# Nanobody variants against a Bacillota PTS EIIA domain

The starting design is a 126-residue nanobody that sits on its target, a PTS EIIA type-1 domain-containing protein from Bacillota, through CDR2 and CDR3.

Target sequence: MKLMSVVDGKKKYLEEVNDEAFSQKMMGDGIAVVPSVGKVYAPASGRVSMLFPTYHAIGLILTDGVEVLIHIGIDTVEMDGEGFKSYVHVGDVVEEGTLLIEFDVEKIKNAGYETDVMVIITQLSQYSLIHKTEADELTIQDVILDIQ

Starting design: EVQLLESGGGLVQPGGSLRLSCAASGFTFSDYAMSWVRQAPGKGPEWVSGITKSRGIAYYADSVQGRFTISRDNSKNTLYLQMNSLRAEDTAVYYCARHITDAPIGPYALEYLDSRGQGTLVTVSS

Modelled complex:
Amino acid sequence: MKLMSVVDGKKKYLEEVNDEAFSQKMMGDGIAVVPSVGKVYAPASGRVSMLFPTYHAIGLILTDGVEVLIHIGIDTVEMDGEGFKSYVHVGDVVEEGTLLIEFDVEKIKNAGYETDVMVIITQLSQYSLIHKTEADELTIQDVILDIQ
Amino acid sequence: EVQLLESGGGLVQPGGSLRLSCAASGFTFSDYAMSWVRQAPGKGPEWVSGITKSRGIAYYADSVQGRFTISRDNSKNTLYLQMNSLRAEDTAVYYCARHITDAPIGPYALEYLDSRGQGTLVTVSS
């Protein structure tokens, strides 16, 4: 299964994220994107399995059963939802490219938080991450991960 | 060495109240989100409540919303759970747990907890 980028921006290796839980892959493996635009889209077709009350993180179960965590920023749960808006609810079926969450990039920066958007494949014991994109600049039209 | 020591459990009548405490040591308490997790006899663990590290934003499972209040005192390295309007189904061993990160608070948080204490037993019985 191929996953599209969830946001337009600049690729960052997960190991470079300024938070050990992400950089040491404690929640799984994936990639980060430093966003140029505050709009998060579904990377593939699936269903919303989890949505944080603050909307800074969302979980999807993709059509092949792959579980994806999308986490917007670092420590942004502390913003208590300020600057975030959801377009979906838990249980919603989504297609690749469906708008999920809009967030205010400048508000996050002004609050003193990093804006990195992490795309994490959870429960990798069931799957193999066979490719991460080599591209530096990403749009939501670009494949970032290939999972088998 | 991370240590989490729960206390305040006991036997209580339905409708009663208890306050649980968790003393934390061996790590910088204020750097971590914290949760309460419970395990009823013969059942798997259930996330009860969580609280963020800096602003103390609290979240609750639907089963306890409106009855339980989580809080923390970072100056005393202590996590609390005020349990009101207790029901028989609240009977469980209650564990204080440390999160891997500020990421998920909620039922899925069970997979992201890296430490917990030995627990304190709460029995709600008429």

CDR2 forms polar contacts with target Asp75 and Glu78, while CDR3 covers a hydrophobic surface including target Met26, Met27, Met50 and Phe52. Numbering is sequential along each chain and follows no antibody scheme.

Every structure and effect here is predicted, with no input from binding measurements. Each trial edits the parent sequence, meaning the best nanobody so far, and is compared with it.

## Trial 1: serine 54 to threonine, tyrosine 108 to aspartate

Binder Ser54 lies against target Glu78 and makes a backbone hydrogen bond to it, while Tyr108 rests on target Met50. Predicted binding is reduced. The variant has no reliable pose, but placing a charge beside methionine is a plausible cost.

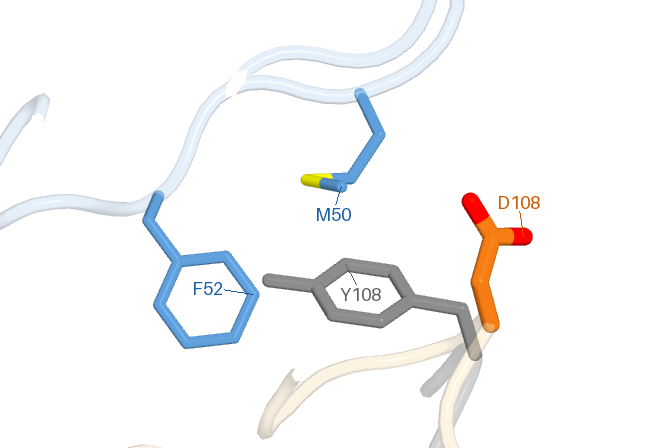
Tyrosine 108 to aspartate, with the old side chain gray, the new one orange, and target Met50 and Phe52 blue. Each close-up shows one of several predicted models, with close polar atoms joined by dashes; some don't hold up in repeat predictions, and the text doesn't count them.

## Trial 2: serine 54 to arginine

Binder Ser54, next to target Glu78, now changes alone. Predicted binding is improved, and this variant becomes the parent sequence. Arg54 keeps the serine's contacts and also reaches target Tyr113, so its length probably helps. Binder Thr52 gains contact with target Glu78, and binder Ile105 with target Pro53.

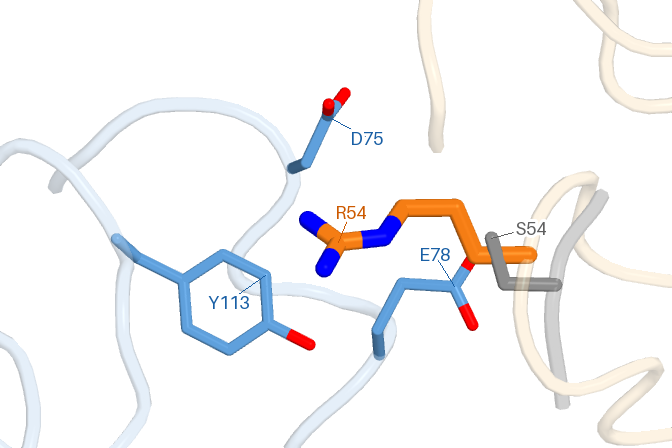
Serine 54 to arginine, near target Asp75, Glu78 and Tyr113.

## Trial 3: isoleucine 105 to phenylalanine, tyrosine 108 to glutamate

Binder Ile105 touches target Pro53, and Tyr108 contacts target Met50 and hydrogen-bonds to the target's Ser49 backbone. The variant is expected to be a weaker binder. Its placement is uncertain, though an acid at 108 again seems poorly matched to a nonpolar neighbor.

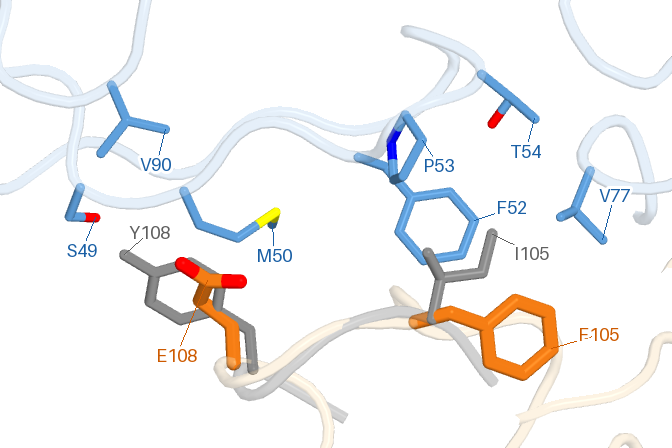
Isoleucine 105 to phenylalanine and tyrosine 108 to glutamate, near target Ser49, Met50, Phe52 and Pro53.

## Trial 4: threonine 101 to glycine, isoleucine 105 to phenylalanine

Binder Thr101 leans on target Met27, and Ile105 on target Pro53. Predicted binding is greatly improved, and both edits are carried forward.

Phe105 meets target Phe52, while Gly101 only grazes target Asp19 and Ala21. Binder Asp102 gains backbone hydrogen bonds to target Asp19 and His71, giving up some contacts along target residues 75 to 77. Aromatic packing and a loop that settles closer may both contribute, but their shares cannot be separated.

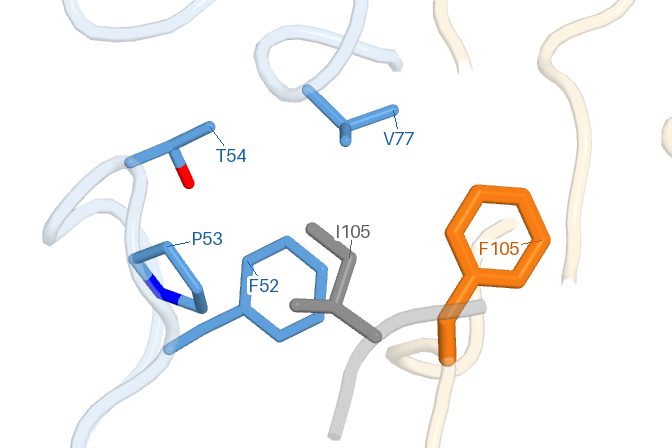
Isoleucine 105 to phenylalanine, beside target Phe52, Pro53, Thr54 and Val77.

## Trial 5: isoleucine 57 to phenylalanine, alanine 103 to glycine

Binder Ile57 lies across target Glu78 and Asp80, and Ala103 touches target Met27. This variant is expected to be a stronger binder and becomes the parent sequence.

Phe57 keeps the same partners, and Gly103 makes only faint contact. Binder Glu111 now reaches target Met27, and binder Tyr112 reaches target Ala21. A broader side chain at 57, extra room at 103, or both could explain the gain.

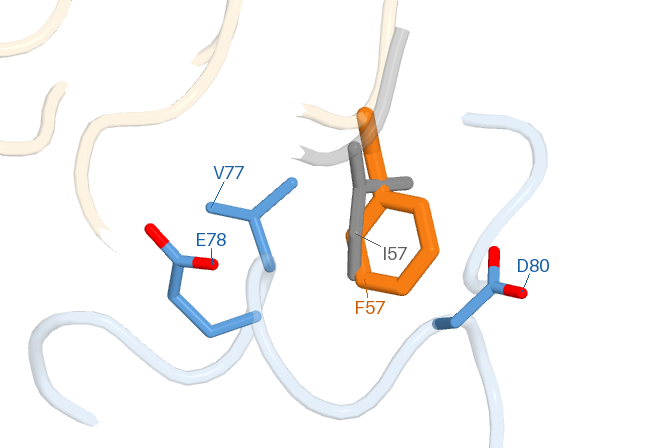
Isoleucine 57 to phenylalanine, beside target Val77, Glu78 and Asp80.

## Trial 6: tyrosine 59 to phenylalanine, glutamate 111 to tyrosine

Binder Tyr59 sits against target Phe52, Pro53 and Val77, and Glu111 against target Met27. Predicted binding is essentially unchanged, so the parent sequence stays. Phe59 trades target Pro53 for Thr54, and Tyr111 still touches target Met27. The hydroxyl at 59 appears dispensable, unless the edits offset each other.

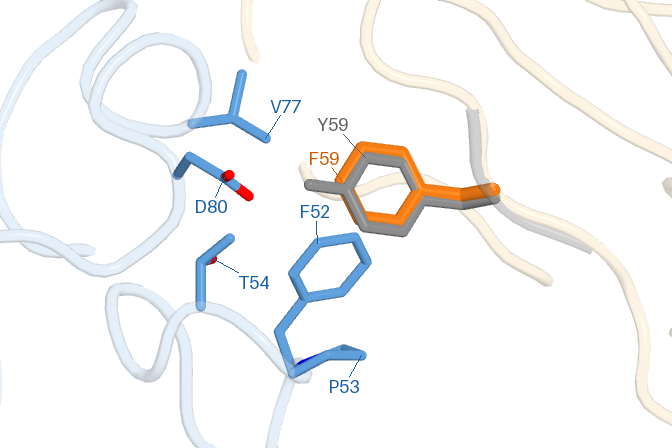
Tyrosine 59 to phenylalanine, among target Phe52, Pro53, Thr54 and Val77.

## Trial 7: glycine 101 to arginine

Binder Gly101 brushes target Asp19 and Ala21. With arginine, predicted binding is sharply reduced. No dependable pose emerges. Nearby target acids might seem to invite a positive charge, but the loop probably lacks room or needs glycine's backbone freedom.

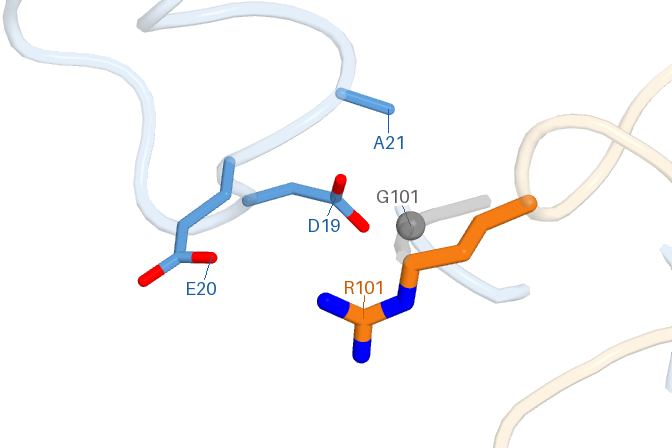
Glycine 101 to arginine, near target Asp19, Glu20 and Ala21.

## Trial 8: aspartate 102 to leucine, glycine 103 to valine

Binder Asp102 hydrogen-bonds through its backbone to target Asp19 and His71, and also bonds to the backbone of target Asp75 despite their like charges. Binder Gly103 skims target Ala21, Phe22, Met27 and His71. A much weaker binder is expected. The variant cannot be placed reliably, so lost hydrogen bonding and crowding remain only possible causes.

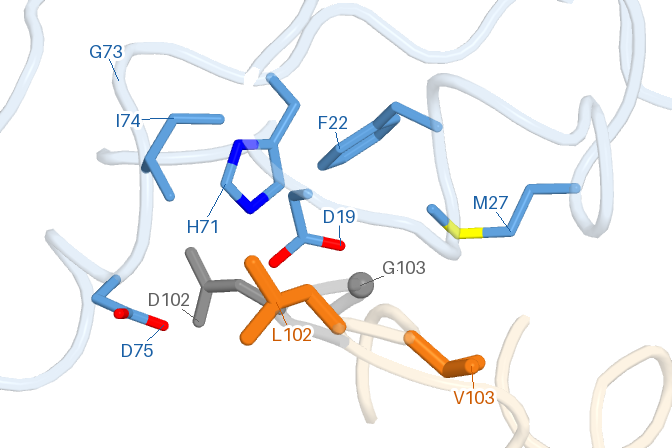
Aspartate 102 to leucine and glycine 103 to valine, near target Asp19, Phe22, His71 and Asp75.

## Trial 9: proline 104 to glycine

Binder Pro104 nestles among target Met50, Ala57 and Leu69. The edit greatly reduces predicted binding. Gly104 loses those partners and scarcely reaches target Phe52, while binder Asp102 loses its bond to target Asp19. Proline likely both fills this hydrophobic patch and holds the loop in shape.

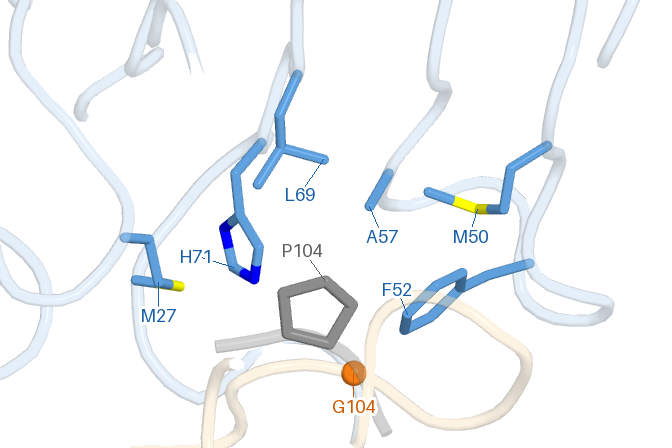
Proline 104 to glycine, among target Met50, Phe52, Ala57 and Leu69.

## Trial 10: aspartate 102 to asparagine, tyrosine 112 to leucine

Binder Asp102 makes its hydrogen bonds close to the charge of target Asp75, and Tyr112 covers target Ala21, Met26 and Met27. Predicted binding is strongly reduced.

Asn102 contacts target Asp75, Val77 and Glu78 without the bonds to Asp19 and His71. Leu112 misses target Met26, and binder Pro104 leaves target Ala57 and Leu69. Any relief of charge repulsion seems outweighed by poorer loop seating, which either edit could cause.

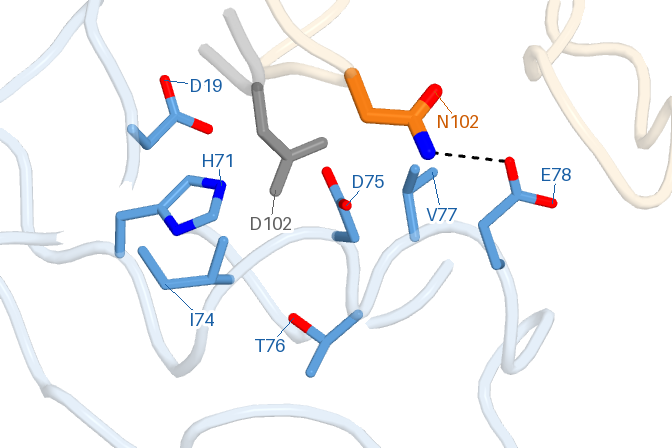
Aspartate 102 to asparagine, near target Asp19, His71, Asp75 and Glu78.

## Trial 11: phenylalanine 57 to lysine, glycine 103 to isoleucine

Binder Phe57 rests on target Glu78 and Asp80, while Gly103 lies near target Phe22 and His71. The result is expected to be a far weaker binder.

Lys57 forms a salt bridge with target Asp80, and Ile103 meets target Phe52. However, the nanobody shifts, and its Thr52, Arg54 and Tyr59 lose contacts. Bulk at 103 may displace the loop, although that edit is not isolated.

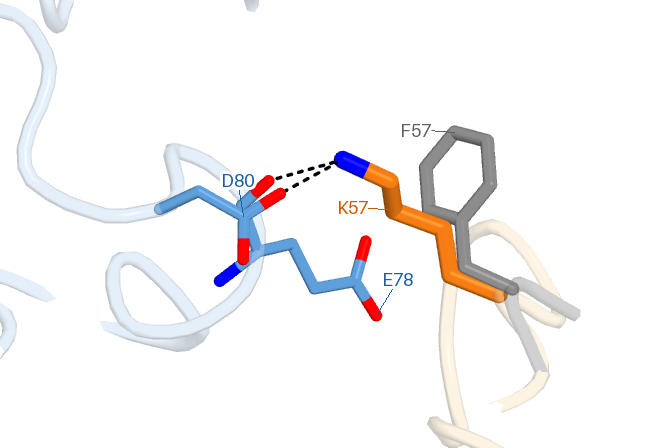
Phenylalanine 57 to lysine near target Glu78 and Asp80, with the old binder overlaid on the new pose.

## Trial 12: tyrosine 108 to serine

In the parent sequence, Tyr108 spans target Met50, Leu69 and Thr122. Predicted binding is greatly reduced, and no trustworthy pose results. Since serine is neutral, loss of the large ring is the simplest explanation shared with the aspartate and glutamate variants.

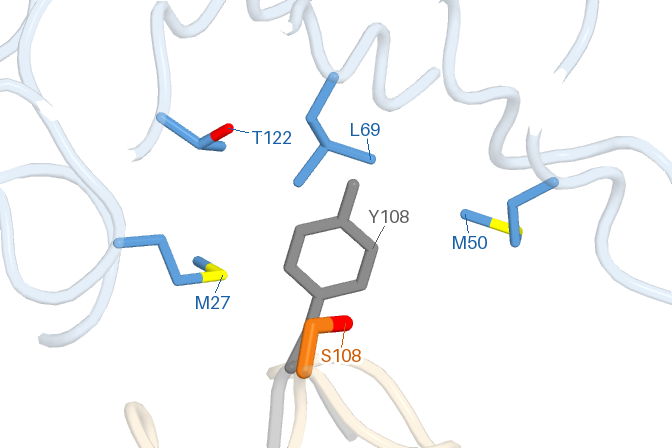
Tyrosine 108 to serine, overlaid on the parent sequence's pose near target Met50, Leu69 and Thr122.

## Trial 13: phenylalanine 105 to tyrosine

Binder Phe105 contacts target Phe52. Adding a hydroxyl is expected to give a much weaker binder. Tyr105 retains that contact and adds target Val77, but binder Pro104, Tyr108 and Glu111 each lose packing. Accommodating the polar group may disturb the rest of CDR3.

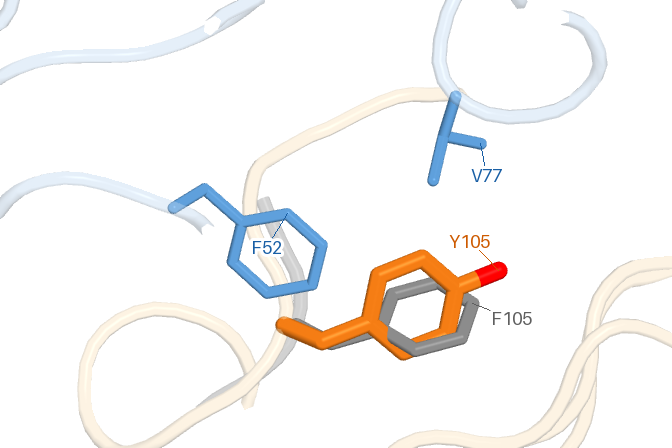
Phenylalanine 105 to tyrosine, beside target Phe52 and Val77.

## Trial 14: tyrosine 59 to methionine

The ring of binder Tyr59 touches target Phe52, Pro53 and Val77. Predicted binding is sharply reduced, and the new contacts cannot be assigned with confidence. Given that phenylalanine is tolerated in trial 6, this position probably needs a flat ring rather than a flexible hydrophobic chain.

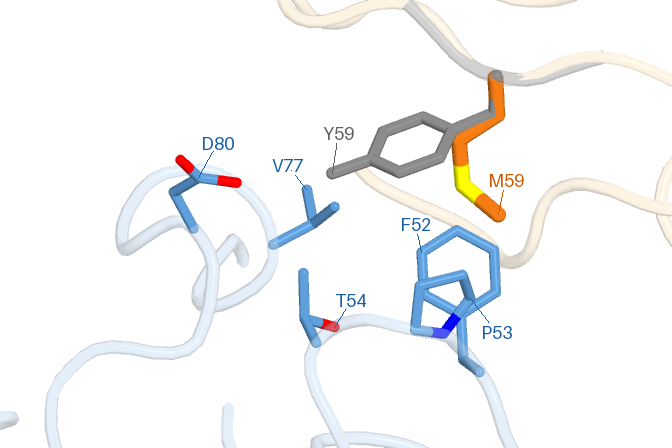
Tyrosine 59 to methionine, overlaid on the parent sequence's pose near target Phe52, Pro53 and Val77.

## Trial 15: lysine 53 to isoleucine, isoleucine 100 to phenylalanine

Binder Lys53 makes a salt bridge with target Asp75 and a backbone hydrogen bond to target Glu78, while Ile100 touches target Glu20 and Met26. Together the edits greatly reduce predicted binding. The pose is unresolved, and the missing charge pair, added bulk at 100, or both could be responsible.

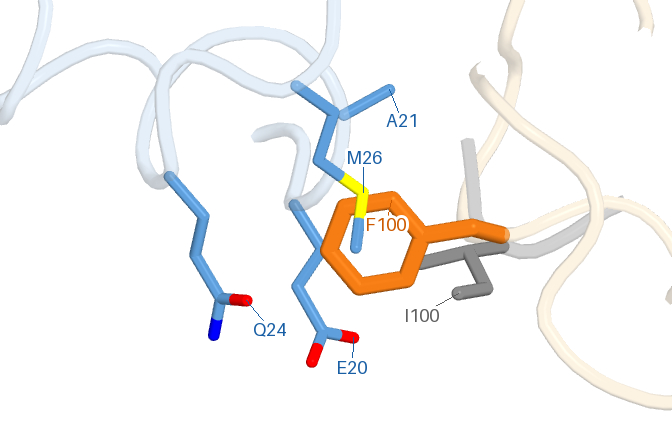
Isoleucine 100 to phenylalanine, overlaid on the parent sequence's pose near target Glu20, Ala21, Gln24 and Met26.

## The resulting design

The best design comes from trial 5 and carries Arg54, Phe57, Gly101, Gly103 and Phe105. Its interface is modelled with confidence, and it is expected to be a far stronger binder than the start.

Final sequence: EVQLLESGGGLVQPGGSLRLSCAASGFTFSDYAMSWVRQAPGKGPEWVSGITKRRGFAYYADSVQGRFTISRDNSKNTLYLQMNSLRAEDTAVYYCARHIGDGPFGPYALEYLDSRGQGTLVTVSS

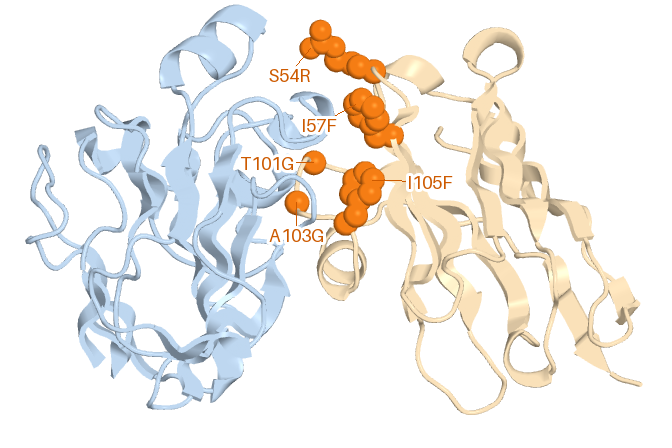
The whole final complex, with the target pale blue, the binder pale orange and side chains that differ from the start as orange spheres.

## What this target wants from a binder

In CDR2, the predictions favor hydrogen bonds from binder residues 52 to 55 to target Glu78, with Lys53 pairing with target Asp75 and a long Arg54 reaching target Tyr113. Binder Phe57 lies alongside, and an aromatic ring at 59 covers target Phe52 and Val77.

In CDR3, they favor Pro104 and Tyr108 on target Met50 and Leu69, and Phe105 on target Phe52. Binder Ile100 and Tyr112 cover target Met26, while glycines flank the hydrogen-bonding binder Asp102.

Single edits argue against arginine at 101, glycine at 104, tyrosine at 105, and removing the ring at 59 or 108. Paired edits suggest, less certainly, avoiding acids at 108, branched side chains at 103, and replacement of binder Lys53 or Asp102.